# A minibinder against cyclin-dependent kinase inhibitor 3

The target was cyclin-dependent kinase inhibitor 3.

Target sequence: MKPPSSIQPSCKFKDIRRNIQKDTEELKSYGIQDIFVFCTRGELSKYRVPNLLDFYQQYGITTHHHPIPDGGTPDIASCCEIMEELAICLKNNRKTLIHCYGGLGRSCLVAACLLLYLSDMVSPQQAIDSLRDVRGSGAIQTIKQYNYLHEFRDKLAAHLLSRDSLSRSVSR

Starting binder sequence: MEEKILEKALKIVKRIAKRYGYEDKIDELEKYAKEQFEKGAVIFSRDDDGKIVPVILIILVLIKLAELARRKQ

Here is the predicted structure of the unmutated complex.
């Protein structure tokens, strides 16, 4: 058996770094101003991009790191924060990318939640179907994610009521 | 801005309009999608191939379509 070629390891490291730079330059060329990253720190290390968030910031991209477990769901408070941040980006016409390496439905889950957050007229199933048109049939990958979407509006309403109750002690 | 992304988005807008029976509103939906895209009211994602797709633009079009259909016929 032989040692791996030194060319291969060297090309691998250069290719990975060059790919991140090319990807970021692509984002800048499309005018992306904000990026939401749902990968955990452990996943960023596994994908050999532990400095990815700092790299985006060096290119002037506002970076929002909201870790969500792979194949999982955020707690409703975290999801509400994500929704509020995304809604602000839309209101201010800031072109935004939502991103997760691994592709196991986390960015699609967030996109579906945002649709349900922005409109009362769209059902959870319609949100899922629309994301399949954009991302493909694997958009929502787990039963946990599916159930989360069907429960989302009720959980969000309860969360907002609880938050309003706590904040009512101080006038706005 | 990069017309490839917009062209892909408009193909998807057409597909959605046809799926839900709104072929007669395709021009209106495409105009709306172009307006949202150009002003920056767009959220993007990467698809399974790593290509940038306008995930929330399509969703905003769907909401607009539902509004047009529900109240005015």
């Amino acid at each position: 058996m032989k040692p791996p070629s030194s060319i291969q390891p060297s090309c691998k490291f250069k290719d990975i770094r060059r790919n991140i730079q090319k990807d970021t330059e692509e984002l800048k060329s499309y005018g992306i101003q904000d990026i939401f990253v749902f990968c955990t720190r452990g996943e960023l290390s596994k994908y050999r991009v532990p400095n990815l968030l700092d790299f985006y910031q060096q290119y002037g991209i506002t970076t929002h790191h909201h870790p969500i477990p792979d194949g999982g769901t955020p707690d409703i408070a975290s999801c509400c924060e994500i929704m509020e941040e995304l809604a602000i980006c839309l209101k201010n016409n800031r072109k935004t990318l939502i991103h997760c390496y691994g592709g196991l439905g986390r960015s699609c889950l967030v996109a579906a939640c945002l649709l349900l957050y922005l409109s009362d007229m769209v059902s959870p199933q319609q949100a899922i179907d629309s994301l399949r048109d954009v991302r493909g049939s694997g958009a929502i990958q787990t039963i946990k994610q599916y159930n989360y979407l069907h429960e989302f509006r009720d959980k969000l309403a309860a969360h907002l009521l609880s938050r309003d109750s706590l904040s009512r002690s101080v006038s706005r | 801005m990069e017309e490839k992304i917009l062209e892909k988005a408009l193909k998807i807008v057409k597909r959605i309009a046809k799926r839900y029976g709104y072929e007669d509103k395709i021009d209106e939906l495409e105009k709306y999608a172009k307006e949202q895209f150009e002003k920056g009211a767009v959220i993007f994602s990467r698809d399974d191939d790593g290509k940038i797709v306008p995930v929330i633009l399509i969703i905003l079009v769907l909401i607009k379509l539902a509004e047009l259909a529900r109240r005015k016929q």

All structures and binding outcomes described here were computed, and none was measured in an assay.

## 1. Ile56Val

Ile56Val was predicted to make binding about the same as in the starting design. In the binder's third helix, Ile56 had rested against target Leu90, Ala111 and Leu114. Valine, one carbon shorter, lost Ala111 but still reached the leucines, which probably preserved enough hydrophobic contact. The starting sequence remained the working design.

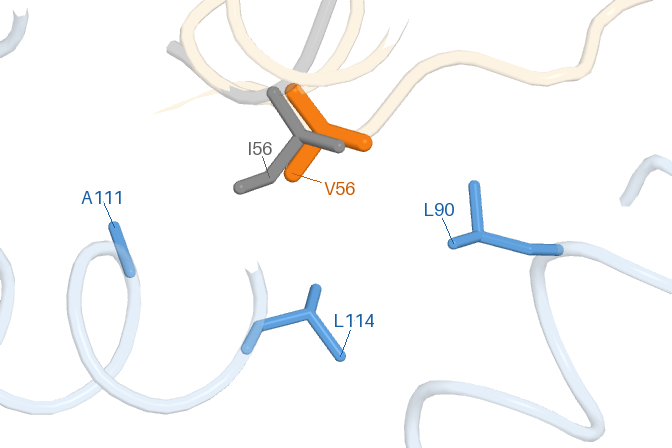
Ile56Val, with the old side chain in gray, the new one in orange, and target Leu90, Ala111 and Leu114 in blue. In every panel, a dashed line is a polar contact in that particular model; only those that persist from model to model count as bonds in the text.

## 2. Ala41Gln+Ile63Lys+Glu67Gln+Arg70Ala

With Ala41Gln+Ile63Lys+Glu67Gln+Arg70Ala, predicted affinity was neither clearly raised nor lowered. Gln41, in a binder loop, formed hydrogen bonds to target Asn93 and the backbone of Leu90. In the third helix, Lys63 still met target Ser119, but Gln67 and Ala70 only grazed target Met121. Gains and losses may have cancelled, and the edits were not kept.

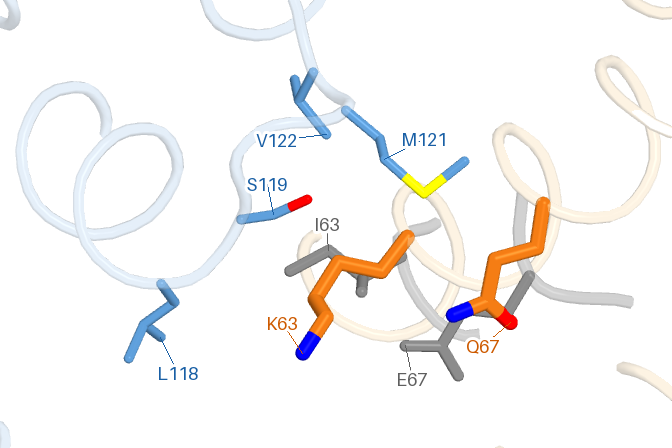
Ile63Lys and Glu67Gln with target Leu118, Ser119, Met121 and Val122.

## 3. Ile43Leu+Val55Ser+Ile58Trp+Arg70Trp

Modelled binding after Ile43Leu+Val55Ser+Ile58Trp+Arg70Trp was weaker. In the binder's first strand, Leu43 retained target Leu90 and Thr96 but lost Leu86 and Ile98. The binder shifted, and its positions 55, 58 and 70 let go of target Ala111, Val134 and Met121, respectively. A polar serine and bulky tryptophans may have suited this hydrophobic surface poorly, although no single edit could be blamed. The working design stood.

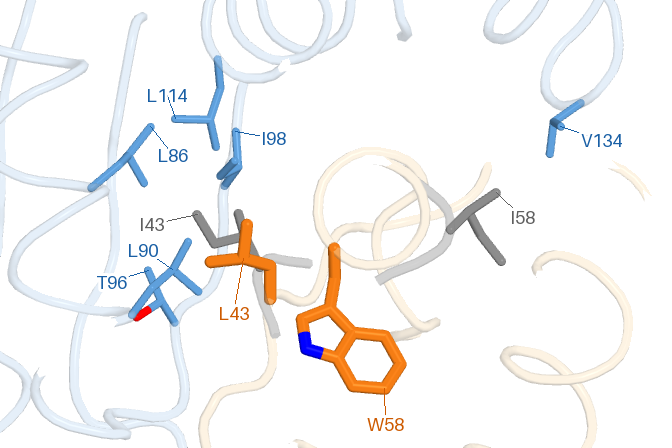
Ile43Leu and Ile58Trp with target Leu86, Leu90, Thr96, Ile98, Leu114 and Val134.

## 4. Glu2Tyr

The Glu2Tyr mutant was predicted to bind about as strongly as the working design. At the start of the binder's first helix, glutamate had only brushed target Tyr30, whereas tyrosine lay against it. Binder Arg15 also gained a hydrogen bond to the backbone of target Asp133. These additions apparently counted for little, and the edit was not retained.

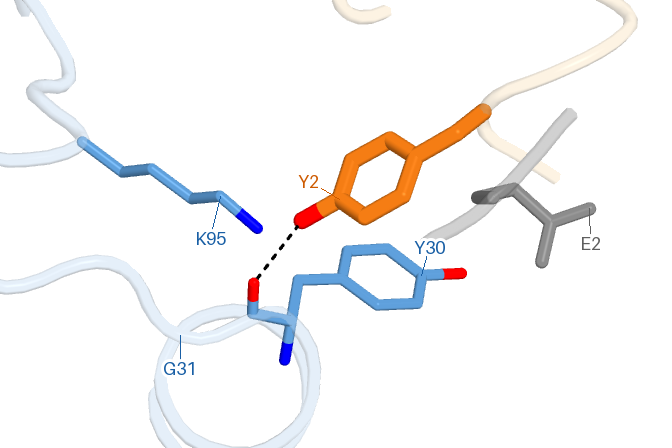
Glu2Tyr with target Tyr30, Gly31 and Lys95.

## 5. Lys39Tyr+Phe44Tyr+Arg46Phe+Leu62Thr

Lys39Tyr+Phe44Tyr+Arg46Phe+Leu62Thr was predicted to enhance affinity greatly, and this mutant became the working design. In the binder's first strand, Arg46 had formed a salt bridge with target Glu26. Phenylalanine instead settled against target Leu97 and His99, while keeping the backbone hydrogen bond to target Arg135. In the third helix, Leu62 had scarcely reached the target, but threonine met target Leu115, Val122 and Ser130 and hydrogen-bonded to the serine.

Binder Tyr44 preserved the old contacts with target Ile32, Lys95 and Leu97 and the backbone pairing with Thr96 and Ile98. Binder Tyr39, like the lysine before it, only skimmed target Asn93. An aromatic ring covering nonpolar surface at 46 and a small hydroxyl-bearing side chain at 62 offered plausible explanations, but neither edit was tested alone.

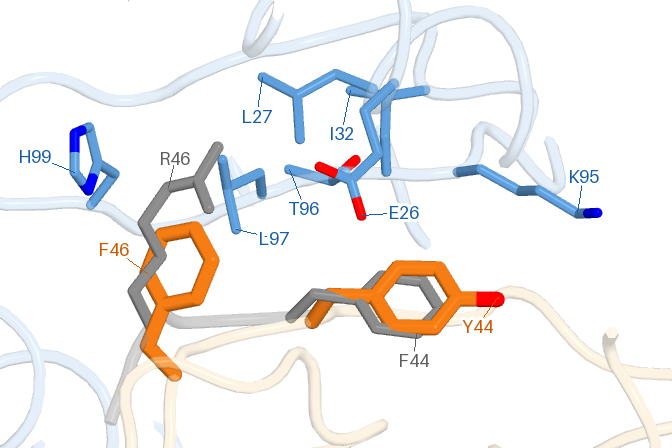
Phe44Tyr and Arg46Phe with target Glu26, Leu27, Ile32, Lys95, Thr96, Leu97 and His99.

## 6. Ile43Thr

In the model, Ile43Thr rendered the binder far less sticky toward the target. This first-strand isoleucine had touched target Leu90 and Ile98, and threonine kept only Ile98. A salt bridge from binder Glu2 to target Lys95 also disappeared. Threonine branches like isoleucine but is smaller and polar, so the site appeared to need hydrophobic bulk. The edit was dropped.

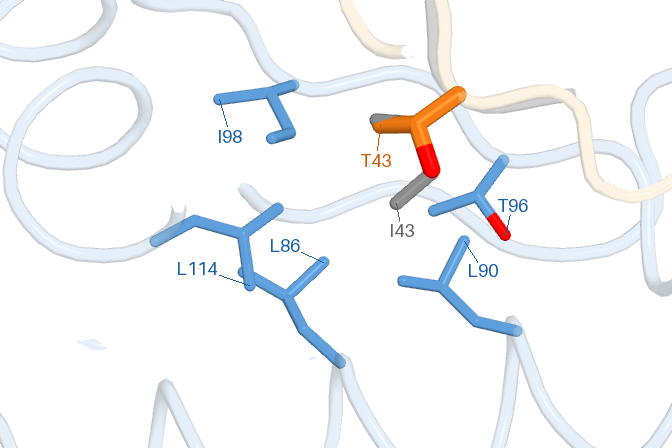
Ile43Thr with target Leu86, Leu90, Thr96, Ile98 and Leu114.

## 7. Ala41Leu+Tyr44Ile+Ile59Val+Ile63Asn

On this prediction, Ala41Leu+Tyr44Ile+Ile59Val+Ile63Asn made binding much weaker. In the working design, Ala41 adjoined target Leu90, Tyr44 lay along the target strand, Ile59 met target Leu114 and Leu115, and Ile63 met target Ser119 and Val122. The mutant could not be placed reliably, so no new contacts could explain the result. Disturbing strand and helix together may have been too costly, and the edits were discarded.

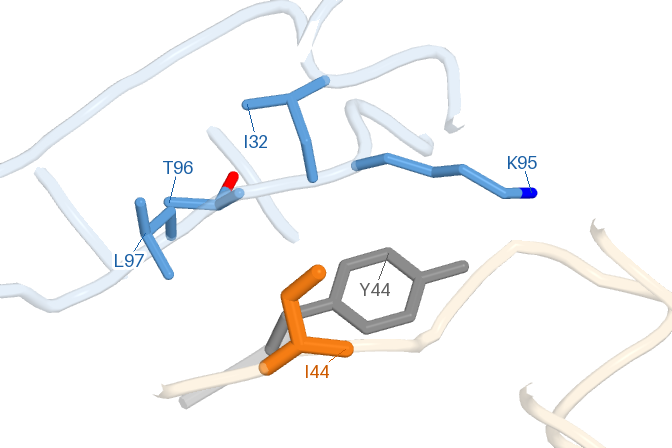
Tyr44Ile with target Ile32, Lys95, Thr96 and Leu97.

## 8. Asp48Glu

Asp48Glu raised the predicted affinity and was carried into the working design. In the loop after the binder's first strand, aspartate had leaned on target Arg135. Glutamate kept that contact and added a main-chain hydrogen bond to the backbone of target Val134. With the charge unchanged, the extra methylene may have let the loop settle into a better bonding geometry beside the arginine.

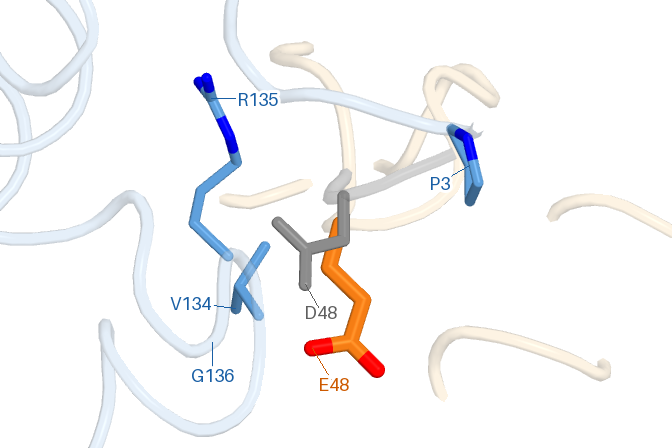
Asp48Glu with target Pro3, Val134, Arg135 and Gly136.

## 9. Asp47Glu

Computed binding after Asp47Glu was weaker. At the end of the binder's first strand, aspartate had sat against target Val134, whereas glutamate only grazed target Lys12, Val134 and Arg135. Farther along, binder Ile43 lost target Ile98. The lengthening that had helped next door seemed here to unsettle the strand, and Asp47 stayed.

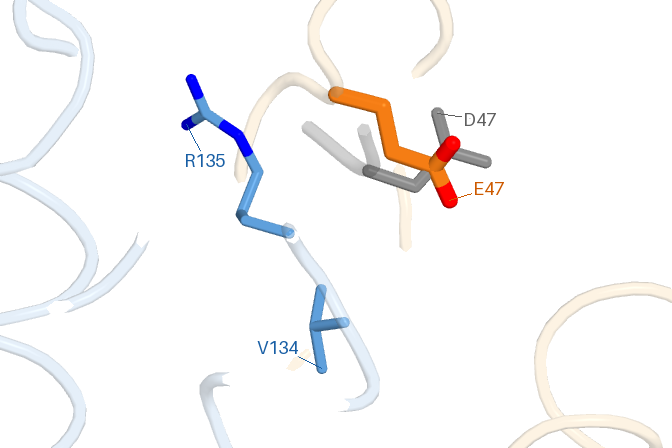
Asp47Glu with target Val134 and Arg135.

## 10. Ile12Val+Arg19Met+Ile59Thr+Glu67Leu

The Ile12Val+Arg19Met+Ile59Thr+Glu67Leu mutant was expected to bind far less strongly than the working design. In the binder's first helix, Val12 lost target Asp133 and Val134, while uncharged Met19 lost target Asp129 and the salt bridge to Asp133. In the third helix, Thr59 exchanged target Leu114 for Ser130, and Leu67 remained marginal. The binder shifted, plausibly because charge pairing and hydrophobic contact had both suffered. None of the edits was kept.

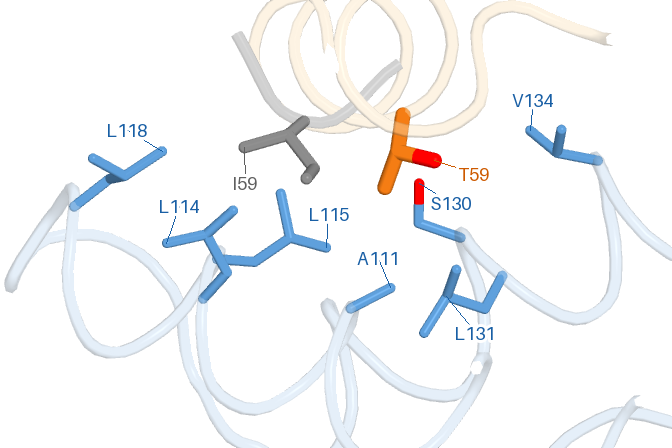
Ile59Thr with target Ala111, Leu114, Leu115, Leu118, Ser130, Leu131 and Val134.

## 11. Ile5Ser+Arg15Phe+Glu67Leu+Arg70Glu

Ile5Ser+Arg15Phe+Glu67Leu+Arg70Glu was predicted to reduce affinity sharply. In the binder's first helix, Ser5 no longer reached target Tyr30, and Phe15 could not supply arginine's hydrogen bond to the backbone of target Asp133. In the third, Glu70 lost target Met121 and Leu67 stayed peripheral. The binder moved and its unedited Ile12 and Ile16 lost contacts too, suggesting that the first helix had been unseated. The working design was unchanged.

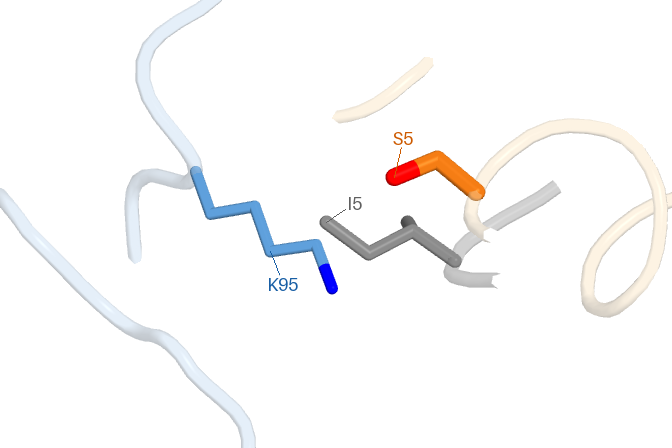
Ile5Ser with target Lys95, the old binder overlaid on the new pose.

## 12. Met1Phe+Arg19His+Gly40Gln+Glu48Ile

As modelled, Met1Phe+Arg19His+Gly40Gln+Glu48Ile greatly loosened the binder's hold. Binder Phe1 still touched target Tyr30, and loop position 40 remained at the fringe. Binder His19, however, lost the salt bridge to target Asp133, and Ile48 left target Val134 and Arg135 for Leu104. The combined loss of polar interactions along this stretch was a likely cause, and the mutant was set aside.

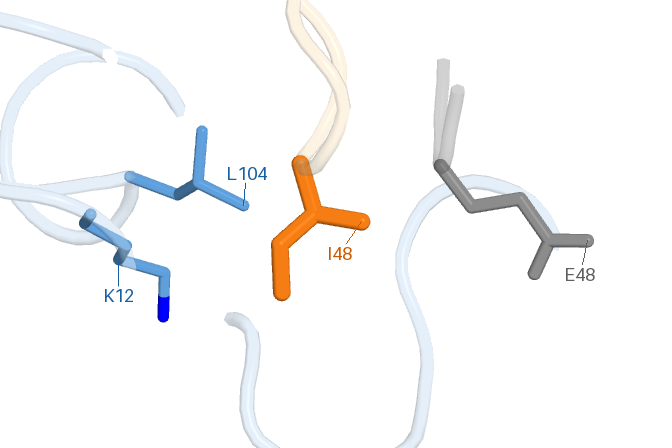
Glu48Ile with target Lys12 and Leu104, the old binder overlaid on the new pose.

## 13. Arg15Leu+Glu48Leu+Gly50Ile+Arg70Ser

Arg15Leu+Glu48Leu+Gly50Ile+Arg70Ser was predicted to make binding much weaker. Binder Leu15 touched target Asp133 without the former hydrogen bond, and Ser70 hardly reached target Met121. Binder Leu48 moved to target Ile16, Tyr101 and Gly102, while Ile50, in the second strand, met target Asn19 and Asp23. These new contacts apparently could not repay the loss of hydrogen bonds to target Asp133, Val134 and Arg135. The edits were dropped.

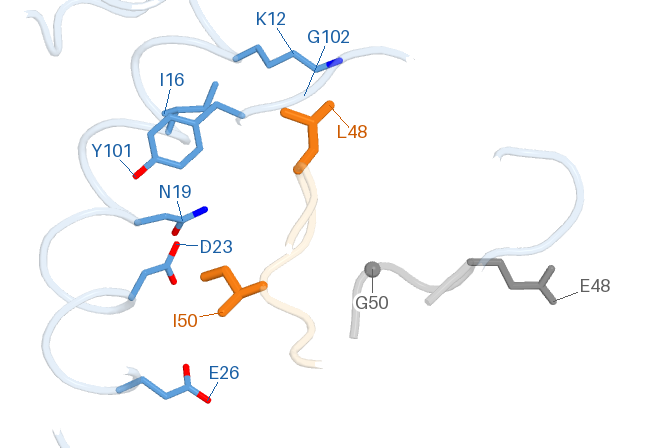
Glu48Leu and Gly50Ile with target residues including Ile16, Asn19, Asp23, Tyr101 and Gly102, the old binder overlaid on the new pose.

## 14. Val42Ile

With Val42Ile, computed affinity stayed about level with that of the working design. Either residue paired the binder's first strand with the backbone of target Thr96, and isoleucine also reached target Lys95. The position seemed to contribute mainly through its main chain, and valine was retained.

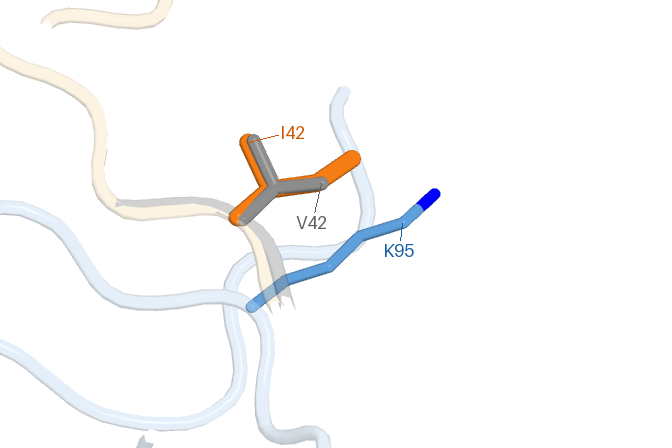
Val42Ile with target Lys95.

## 15. Ile43Gly+Glu48Ser+Val53His+Arg70Gln

Predicted binding after Ile43Gly+Glu48Ser+Val53His+Arg70Gln was weaker. Lacking a side chain, binder Gly43 lost target Leu90 and Ile98, and binder Ser48 made no lasting contact. His53, in the second strand, gained target Arg135, and Gln70 kept target Met121. The losses at 43 and 48 probably outweighed the gain, though the contacts did not explain why the penalty was milder than for Ile43Thr alone. The working design stood.

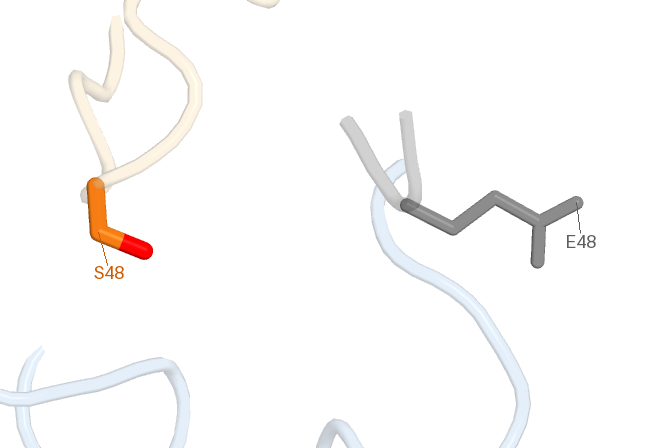
Glu48Ser, the old binder overlaid on the new pose, with no target residue near enough to be drawn.

## 16. Met1Leu

The Met1Leu mutant was predicted to bind less strongly than the working design. At the binder's amino terminus, methionine and leucine both rested on target Tyr30, so the contacts did not account for the difference. The flexible, unbranched methionine may have fitted the ring better, and it was kept.

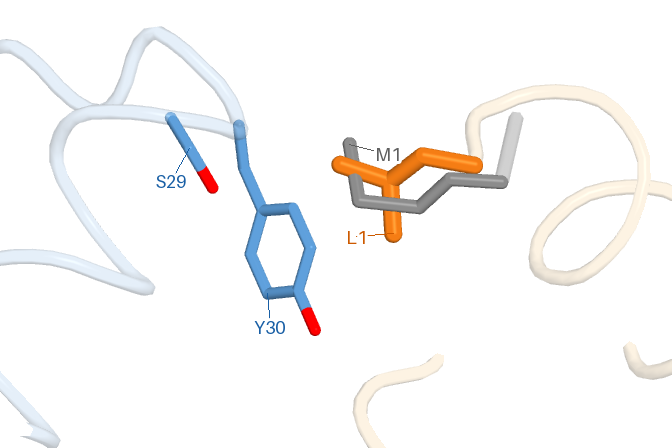
Met1Leu with target Ser29 and Tyr30.

## The final design and the target's preferences

The best design was the eighth mutant, which differed from the start by Lys39Tyr+Phe44Tyr+Arg46Phe+Asp48Glu+Leu62Thr. Its predicted binding was far stronger than that of the starting design, and its interface was modelled with confidence.

Final binder sequence: MEEKILEKALKIVKRIAKRYGYEDKIDELEKYAKEQFEYGAVIYSFDEDGKIVPVILIILVTIKLAELARRKQ

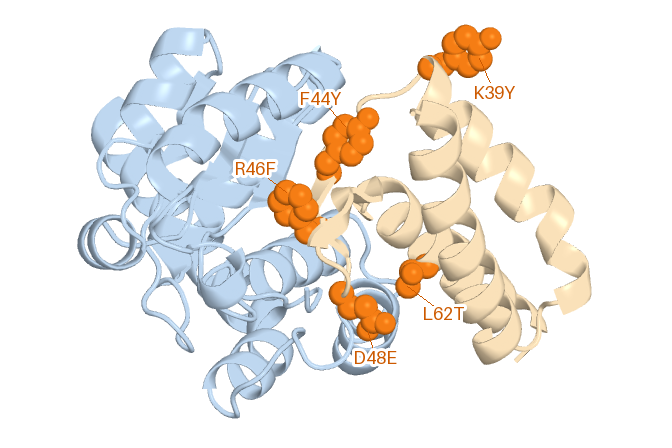
The final complex, with the target in pale blue, the binder in pale orange and the side chains that differ from the start as orange spheres.

The predictions favored a binder strand paired through its backbone with target Thr96 and Ile98. It carried a hydrophobic isoleucine at 43 against target Leu90 and Ile98, and aromatic rings at 44 and 46 around target Leu97. Beyond them, side-chain length mattered: aspartate was preferred at 47 and glutamate at 48, beside target Val134 and Arg135.

In the helices, the evidence came mostly from combined edits. On the first-helix side, the favored design placed Met1 and Ile5 on target Tyr30, Ile12 on target Val134, and Arg15 and Arg19 at target Asp133. The third helix offered aliphatic side chains at 56, 58 and 59 to target Leu90, Val134, Leu114 and Leu115, and a small hydroxyl-bearing residue at 62 to target Ser130.

The predictions tolerated conservative edits at binder positions 42 and 56, and some changes at 2, 41, 63, 67 and 70. They disfavored a small or polar residue at 43, a longer acid at 47 and leucine at 1, as well as combinations that removed Arg15 or Arg19 or put a hydrophobic side chain at 48.